Target, a nuclear transport factor 2 family protein from a Deltaproteobacteria bacterium: MSAHEELKRATDQILAAASKGDFGPLVTALDDEVEVFSEDVPYRFDGRESYLAFLQIAAAGAESTTISFHQSSCRAISETTGVINSYHRLAATPKGGGMPRVQCGRTTLVLAKRGSQWKIVSAHFSPLPKE

Starting antibody Fv, with heavy and light chains each numbered sequentially: VH: QVQLQQSGADLVRPGASVKLSCTASGFDFDDYSIHWVKQRPEQGLEWIGRIRPEDMNVKYAPKFQDKATLTADTSSNTAYLQLSSLTSEDTAVYYCGRNLLLESWGQGTTLTVSS VL: DIVMTQSQKLMSTSVGDRVSITCKASQIYRSNQAWYQQKPGQSPKPLIYLPNYKPTGVPDRFTGSGSGTDFTLTINNVQSDDLADYFCLQAPKNLRTFGAGTKLELK

Predicted starting complex, target first:
């Protein structure tokens, strides 16, 4: 299996699970030293624990959360490094009901292969620009 | 609903050891780190350390490295803080909290170290 | 070690006032900042993360601001239920450092 095929398989599993509200594969794929820029928080998250703590706080305020990815491109830059670019749609339903919050944006993931596993080492989520 | 239920108040003598407990409910214990915080009367908060029940990894603040031992029992969803060689400086309320940003706190355990 | 300084230990206010509680970190560091409220006889409770993200259930009158080393919690239209101790937190990658706290009381 080529590096591109391995990368695509690994990331397709992460993205498919997230579209069903299952973030376990994403959490498992985060590198301990991952750096993340999130859409709604102005500061970079440094490390897996820091980003997970934020995600867990955000999830506690929601009845359900899904994120779907569209027009994804998958590029193996080397045998051990890859980049995913896509458009995302995040939908979150608050606890106690109410209107779902929908947020569209752009996603870049940088992955590095560690042993047999592809790990997310950098992530950037940005909102769509205003006109 | 997330709850962290801590053990009751304790009165101990200097030089002894004590083991404080924090029992979790309403969430998957393996998915969240458990943090311990010390608060002396009319004083600020001091982070002691944290344990990850997933792999039992622990980290300590340097001040508490030789004072505190953090353990957990996933079968009972309980985290433990053991304090050794107690002195009057260890008299405090001890809190457990869930996760790096301490979004949920236990009710606290008052420890009194006195002759 | 990062030191968090809350220069005012005690602030007196009246219901309806606007108050600002400040916290200064000894070093610039990345994200993971928070504010906690502690009422007498109770555990601390989170108010603000990073520095202006509010968990569900925190009233709109609580806002956070700041960057670099300087952080502020602002309470608009103070209510009697807001009278408490307020602590800031900086959470570097492997450590957590709290400020000494600011007590908010009625005049």
């Amino acid at each position: 299996m080529s590096a591109h095929e391995e990368l695509k398989r690994a990331t397709d599993q992460i993205l498919a699970a997230a579209s069903k509200g299952d973030f376990g594969p994403l959490v498992t794929a985060l590198d301990d030293e991952v750096e993340v820029f999130s859409e709604d928080v102005p500061y970079r998250f440094d490390g897996r624990e820091s980003y997970l703590a934020f995600l867990q706080i955000a999830a506690a305020g929601a009845e359900s959360t899904t994120i779907s990815f569209h027009q994804s491109s998958c590029r193996a830059i080397s045998e051990t490094t890859g980049v995913i670019n896509s458009y995302h749609r995040l939908a979150a339903t608050p606890k106690g009901g109410g209107m779902p919050r929908v947020q569209c944006g752009r996603t870049t993931l940088v992955l590095a292969k560690r042993g047999s596993q592809w790990k997310i080492v950098s992530a950037h989520f940005s909102p769509l620009p205003k006109e | 609903q997330v709850q962290l239920q801590q053990s009751g108040a304790d009165l101990v003598r200097p030089g002894a050891s004590v083991k404080l407990s924090c029992t979790a409910s309403g969430f998957d214990f393996d998915d969240y780190s458990i943090h311990w915080v010390k608060q002396r009367p009319e004083q600020g908060l001091e982070w002691i350390g944290r344990i990850r029940p997933e792999d039992m990894n622990v980290k300590y603040a340097p001040k508490f490295q030789d004072k505190a031992t953090l353990t957990a029992d996933t079968s009972s969803n309980t985290a433990y803080l053991q304090l050794s060689s107690l002195t009057s400086e260890d008299t405090a309320v001890y809190y457990c909290g869930r996760n790096l940003l301490l979004e949920s706190w236990g009710q606290g355990t008052t420890l009194t170290v006195s002759s | 070690d990062i030191v968090m300084t809350q220069s005012q230990k005690l602030m007196s206010t009246s219901v309806g006032d606007r108050v600002s509680i400040t916290c200064k970190a000894s070093q610039i560091y990345r994200s993971n900042q928070a504010w906690y409220q502690q009422k007498p006889g109770q555990s601390p409770k989170p108010l603000i993360y990073l520095p202006n993200y509010k968990p569900t259930g925190v009233p709109d009158r609580f806002t956070g601001s700041g960057s670099g080393t300087d952080f502020t919690l602002t309470i608009n239209n103070v209510q009697s239920d807001d009278l408490a101790d307020y602590f800031c937190l900086q959470a570097p990658k492997n450590l957590r450092t709290f400020g000494a706290g600011t007590k908010l009381e009625l005049k």

The site has a helical part, including target Glu49, Ser50, Ala53, Phe54, Gln56 and Ile57, and a loop part comprising Glu33 and Asp40 to Asp46. The heavy chain lies along the helix, while the light chain spans helix and loops. All structures here are computed, and every statement about binding rests on a prediction for the interface, with nothing measured. Each candidate is compared with the parent, the best design so far.

## Candidate 1: light 53

With lysine in place of light Tyr53, in CDR-L2, the design ranks about level with the parent. The tyrosine packs against target Phe54, whereas the lysine finds no steady partner. Elsewhere, heavy Ser33 gains a hydrogen bond to target Glu49, and light Asn32 packs against and hydrogen-bonds to target Tyr43. These gains may offset the lost aromatic contact. The parent stays.

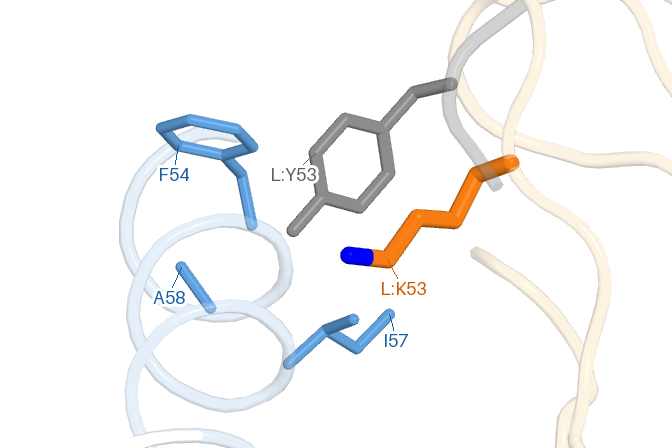
Lysine in place of light Tyr53 near target Phe54, Ile57 and Ala58, with the old side chain gray, the new one orange and target residues blue. The close-ups each come from a single predicted structure, whose polar contacts are dashed; the text follows the consensus of the predictions, so the two can differ.

## Candidate 2: light 31

Histidine in place of light Ser31, in CDR-L1, gives a poorer predicted binder. The serine packs against target Tyr43 and hydrogen-bonds to the backbone of Arg44. The variant cannot be placed reliably, so its contacts are unknown, but a ring may fit badly where a small hydroxyl approaches the target's main chain. Serine is kept.

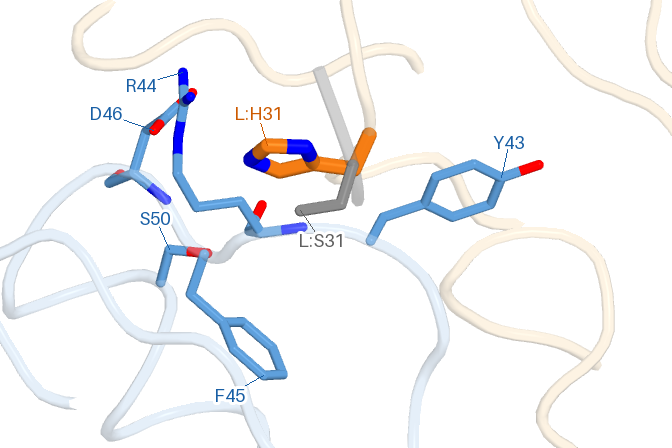
Histidine in place of light Ser31, beside target Tyr43, Arg44, Phe45 and Asp46.

## Candidate 3: heavy 32 and light 30

Tryptophan replaces heavy Tyr32 in CDR-H1, phenylalanine replaces light Arg30 in CDR-L1, and the modelled interaction gets much weaker. In the parent, the tyrosine rests against target Gln56 and the arginine only grazes target Arg44. No trustworthy arrangement emerges for the variant, and the loss cannot be assigned to either substitution. Both are dropped.

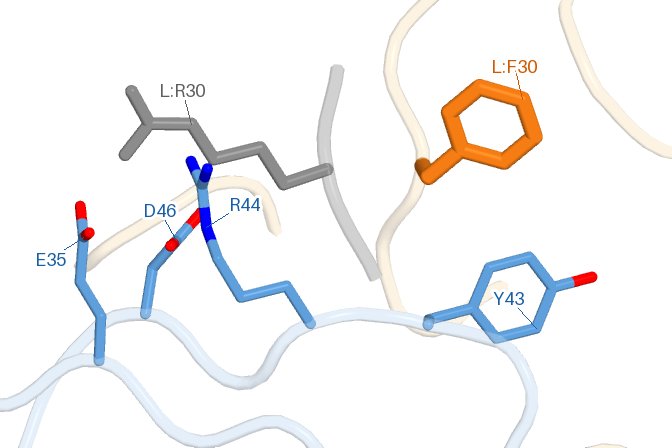
Phenylalanine in place of light Arg30, with target Glu35, Tyr43, Arg44 and Asp46.

## Candidate 4: light 93

Tyrosine in place of light Lys93, in CDR-L3, leaves the ranking essentially unchanged. A salt bridge with target Glu33 gives way to packing against target Asp46, while light Tyr53 shifts from target Phe54 to Ile57. The salt bridge therefore seems replaceable, though the exchange brings no advantage and is not carried forward.

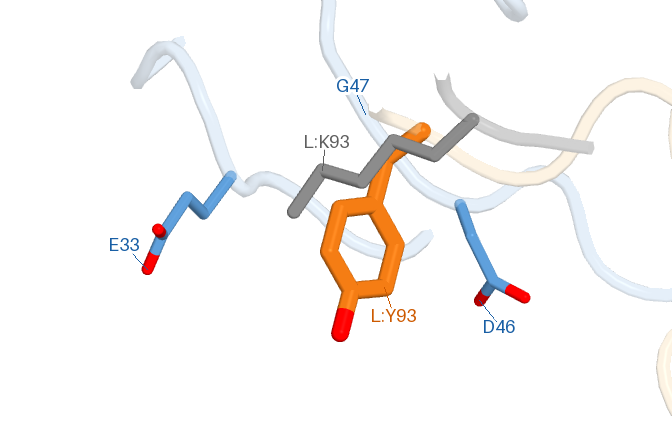
Tyrosine in place of light Lys93, near target Glu33, Asp46 and Gly47.

## Candidate 5: heavy 31

The predicted interaction holds steady with glutamate in place of heavy Asp31, in CDR-H1. Both residues hydrogen-bond to target Gln56 through their own backbone, which probably explains why a longer side chain of the same charge matters little. Light Tyr53 also picks up contact with target Ile57. The parent keeps its aspartate.

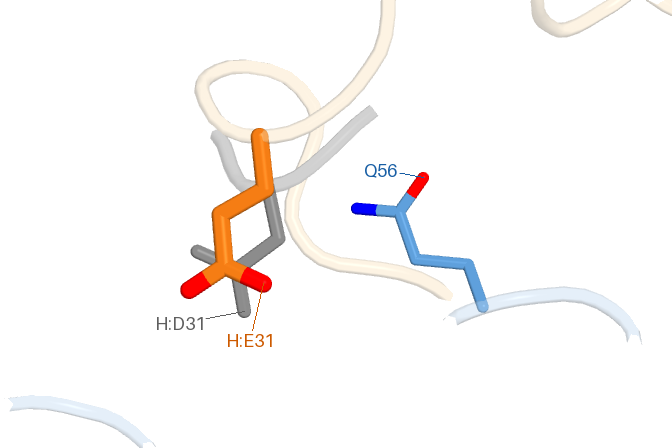
Glutamate in place of heavy Asp31, beside target Gln56.

## Candidate 6: heavy 50

Leucine in place of heavy Arg50, in CDR-H2, ranks far lower. The arginine lies against target Glu49 and forms a salt bridge with it. The variant's position on the target is uncertain, but leucine is shorter and uncharged, and would plausibly leave that carboxylate without its partner. Arginine remains.

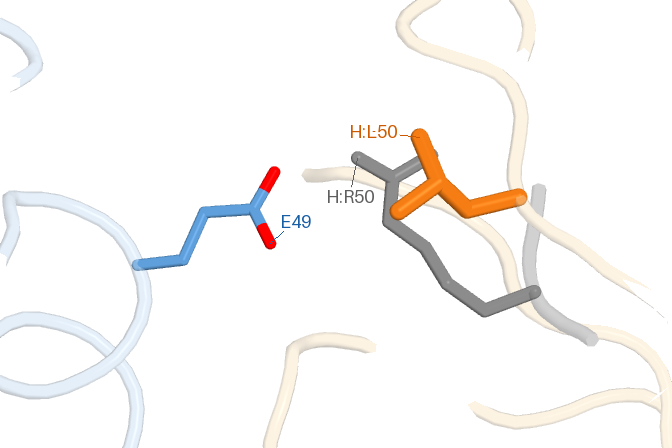
Leucine in place of heavy Arg50, facing target Glu49.

## Candidate 7: heavy 99 and light 53

Arginine in place of heavy Asn99, in CDR-H3, together with tryptophan in place of light Tyr53, makes a much poorer predicted binder. The parent's asparagine hydrogen-bonds to target Gln56, and its tyrosine meets target Phe54. Both replacements are larger and could crowd the helix, but without a dependable model or separate trials the cause stays open. Neither is retained.

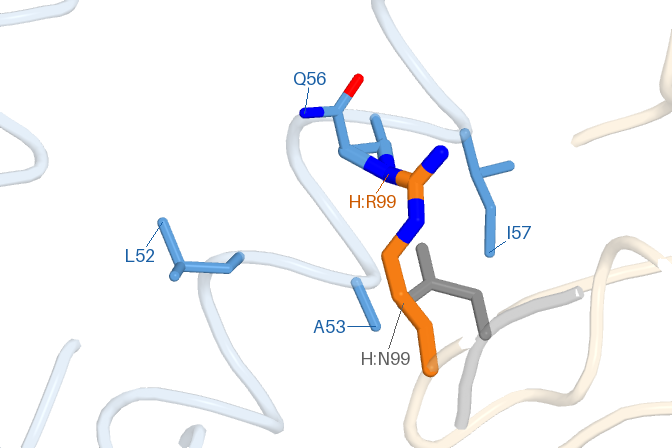
Arginine in place of heavy Asn99, near target Leu52, Ala53, Gln56 and Ile57.

## Candidate 8: heavy 101 and light 31

The modelled interaction gets weaker when proline replaces heavy Leu101, in CDR-H3, and alanine replaces light Ser31. The leucine reaches target Ile57, and the serine bonds to the backbone of target Arg44. Proline constrains a loop and alanine lacks a hydroxyl, so either could be responsible, and the variant settles into no clear pose that might tell them apart. The parent stands.

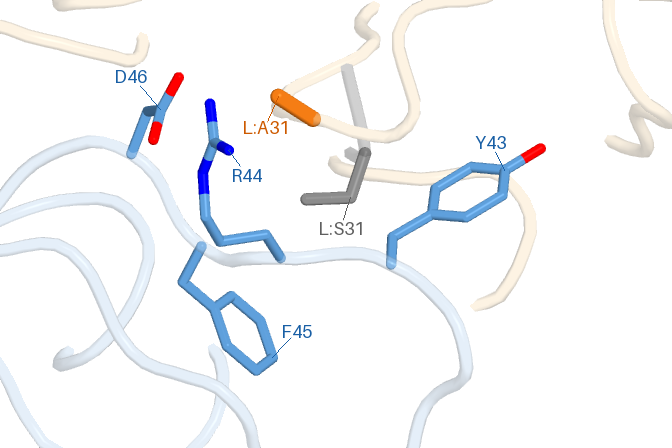
Alanine in place of light Ser31, beside target Tyr43, Arg44, Phe45 and Asp46.

## Candidate 9: heavy 100

Phenylalanine in place of heavy Leu100, in CDR-H3, ranks higher. Leucine covers target Ser50 and Ala53, and the ring keeps both while extending to Glu49. These two small residues likely leave room on the helix for a broad, flat side chain. Light Tyr53 gains contact with target Ile57, and light Leu50 loses target Phe54. This candidate becomes the parent.

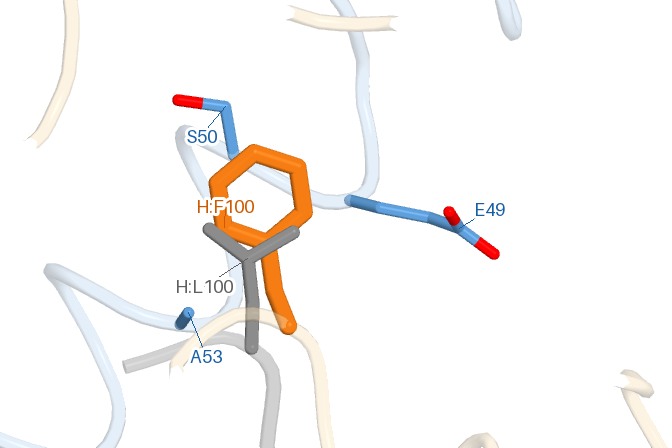
Phenylalanine in place of heavy Leu100, against target Glu49, Ser50 and Ala53.

## Candidate 10: heavy 101

With phenylalanine in place of heavy Leu101, the modelled interaction gets stronger. In the current parent the leucine merely brushes target Ile57, whereas the ring packs against both Ala53 and Ile57, presumably burying more of this nonpolar patch.

The light chain adjusts too. Its Ser31 gains contacts with target Tyr43 and the Arg44 backbone, and its Leu50 regains target Phe54, while its Asn32 loses target Phe45 and a hydrogen bond to target Ser50. The new parent carries both phenylalanines.

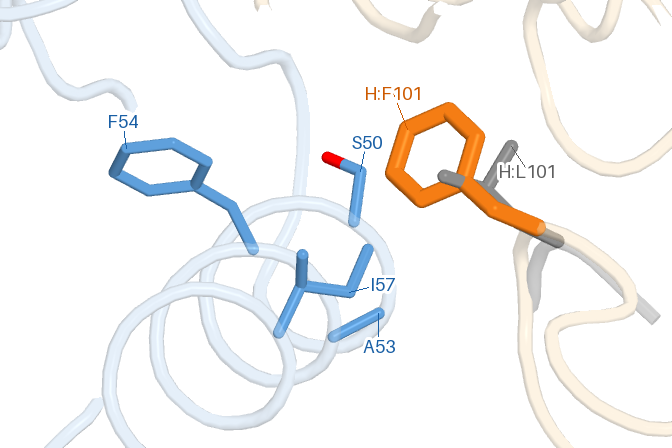
Phenylalanine in place of heavy Leu101, with target Ser50, Ala53, Phe54 and Ile57.

## Candidate 11: heavy 32

Proline in place of heavy Tyr32 yields a far poorer predicted binder. The tyrosine packs against target Gln56, next to the backbone hydrogen bond from heavy Asp31. No reliable complex is obtained, but proline removes the aromatic surface and may also distort that stretch of backbone. Tyrosine is retained.

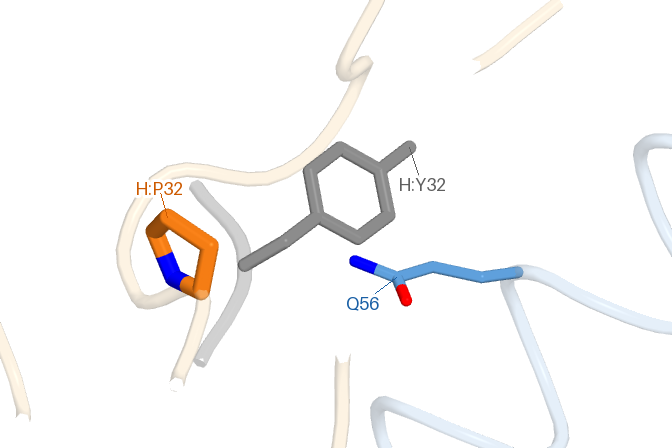
Proline in place of heavy Tyr32, beside target Gln56.

## Candidate 12: heavy 101

Alanine in place of heavy Phe101 ranks lower. Its methyl group scarcely reaches target Ala53 and Ile57, which the ring covers, and the light chain loses contacts with target Tyr43, Arg44 and Phe54. The heavy chain gains some, including a salt bridge from its Arg52 to target Asp32, but these apparently do not make up the loss. The result supports a need for nonpolar bulk here, and phenylalanine stays.

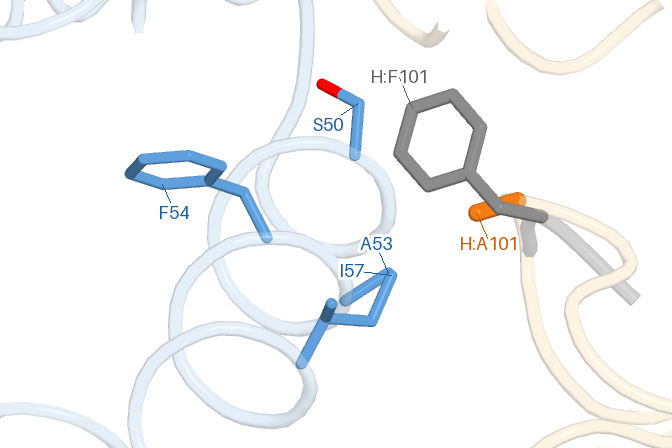
Alanine in place of heavy Phe101, with target Ser50, Ala53, Phe54 and Ile57.

## Candidate 13: heavy 54 and 101

Glutamine replaces heavy Glu54 in CDR-H2 and valine replaces heavy Phe101, and the modelled interaction gets much weaker. The glutamate has only a glancing contact with target Arg48, while the phenylalanine covers target Ala53 and Ile57. A loss with the shorter valine fits the alanine result, but the variant cannot be positioned with confidence and the removed charge may also contribute. Both substitutions are discarded.

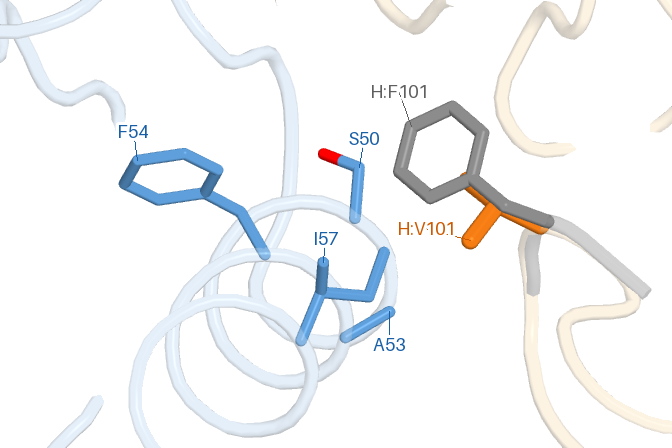
Valine in place of heavy Phe101, with the variant laid onto the parent's pose, near target Ser50, Ala53, Phe54 and Ile57.

## Candidate 14: light 92 and 96

Lysine in place of light Pro92 and phenylalanine in place of light Arg96, both in CDR-L3, give a better predicted binder. Neither position holds a steady target contact before or after, so direct contacts do not explain the gain.

Elsewhere, light Arg30 and Ser31 gain hydrogen bonds to the backbone of target Arg44 and Asp46 respectively, and heavy Asn99 packs against target Ala53. Light Ser31 and Gly66 lose contacts with target Tyr43, and light Leu50 loses target Phe54. The pair may act indirectly by reshaping the loops, and neither can be credited alone. Both are carried forward.

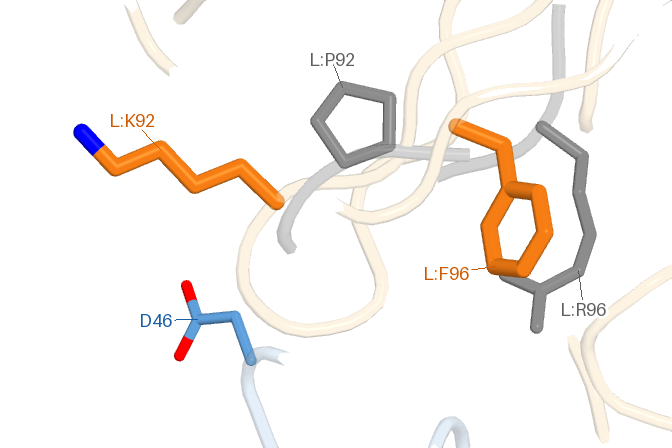
Lysine in place of light Pro92 and phenylalanine in place of light Arg96, with target Asp46.

## The resulting design

The best design overall is candidate 14: VH: QVQLQQSGADLVRPGASVKLSCTASGFDFDDYSIHWVKQRPEQGLEWIGRIRPEDMNVKYAPKFQDKATLTADTSSNTAYLQLSSLTSEDTAVYYCGRNFFLESWGQGTTLTVSS VL: DIVMTQSQKLMSTSVGDRVSITCKASQIYRSNQAWYQQKPGQSPKPLIYLPNYKPTGVPDRFTGSGSGTDFTLTINNVQSDDLADYFCLQAKKNLFTFGAGTKLELK

It carries heavy Phe100 and Phe101 and light Lys92 and Phe96. It ranks far higher than the starting antibody, and its predicted interface is of moderate confidence.

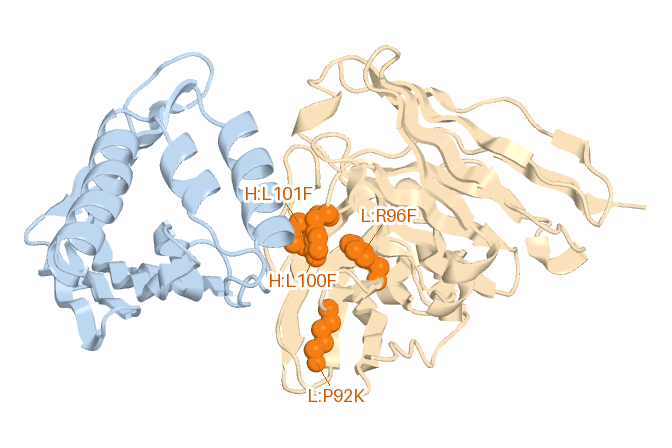
The whole final complex, with the target pale blue, the binder pale orange and the side chains that differ from the start as orange spheres.

## What the target asks of a binder

On the helix, the predictions favor aromatic side chains at heavy 100 and 101, together covering target Glu49, Ser50, Ala53 and Ile57. They also favor a positive partner for Glu49, supplied by heavy Arg50 and joined in the final design by heavy Arg52. Target Gln56 is held by heavy Tyr32, Asn99 and the backbone of Asp31.

On the loop, the models favor hydrogen bonds to the main chain of target Arg44 and Asp46, with a small polar serine at light 31. Light Leu50 and Pro51 provide nonpolar packing along target Val41 to Phe45. Light 53 and 93 and heavy 31 each tolerate the one substitution tried there alone, while light Lys92 and Phe96 are supported only as a pair.

The predictions argue against shrinking heavy 101, replacing heavy Arg50 with leucine, and introducing proline at heavy 32 or histidine at light 31.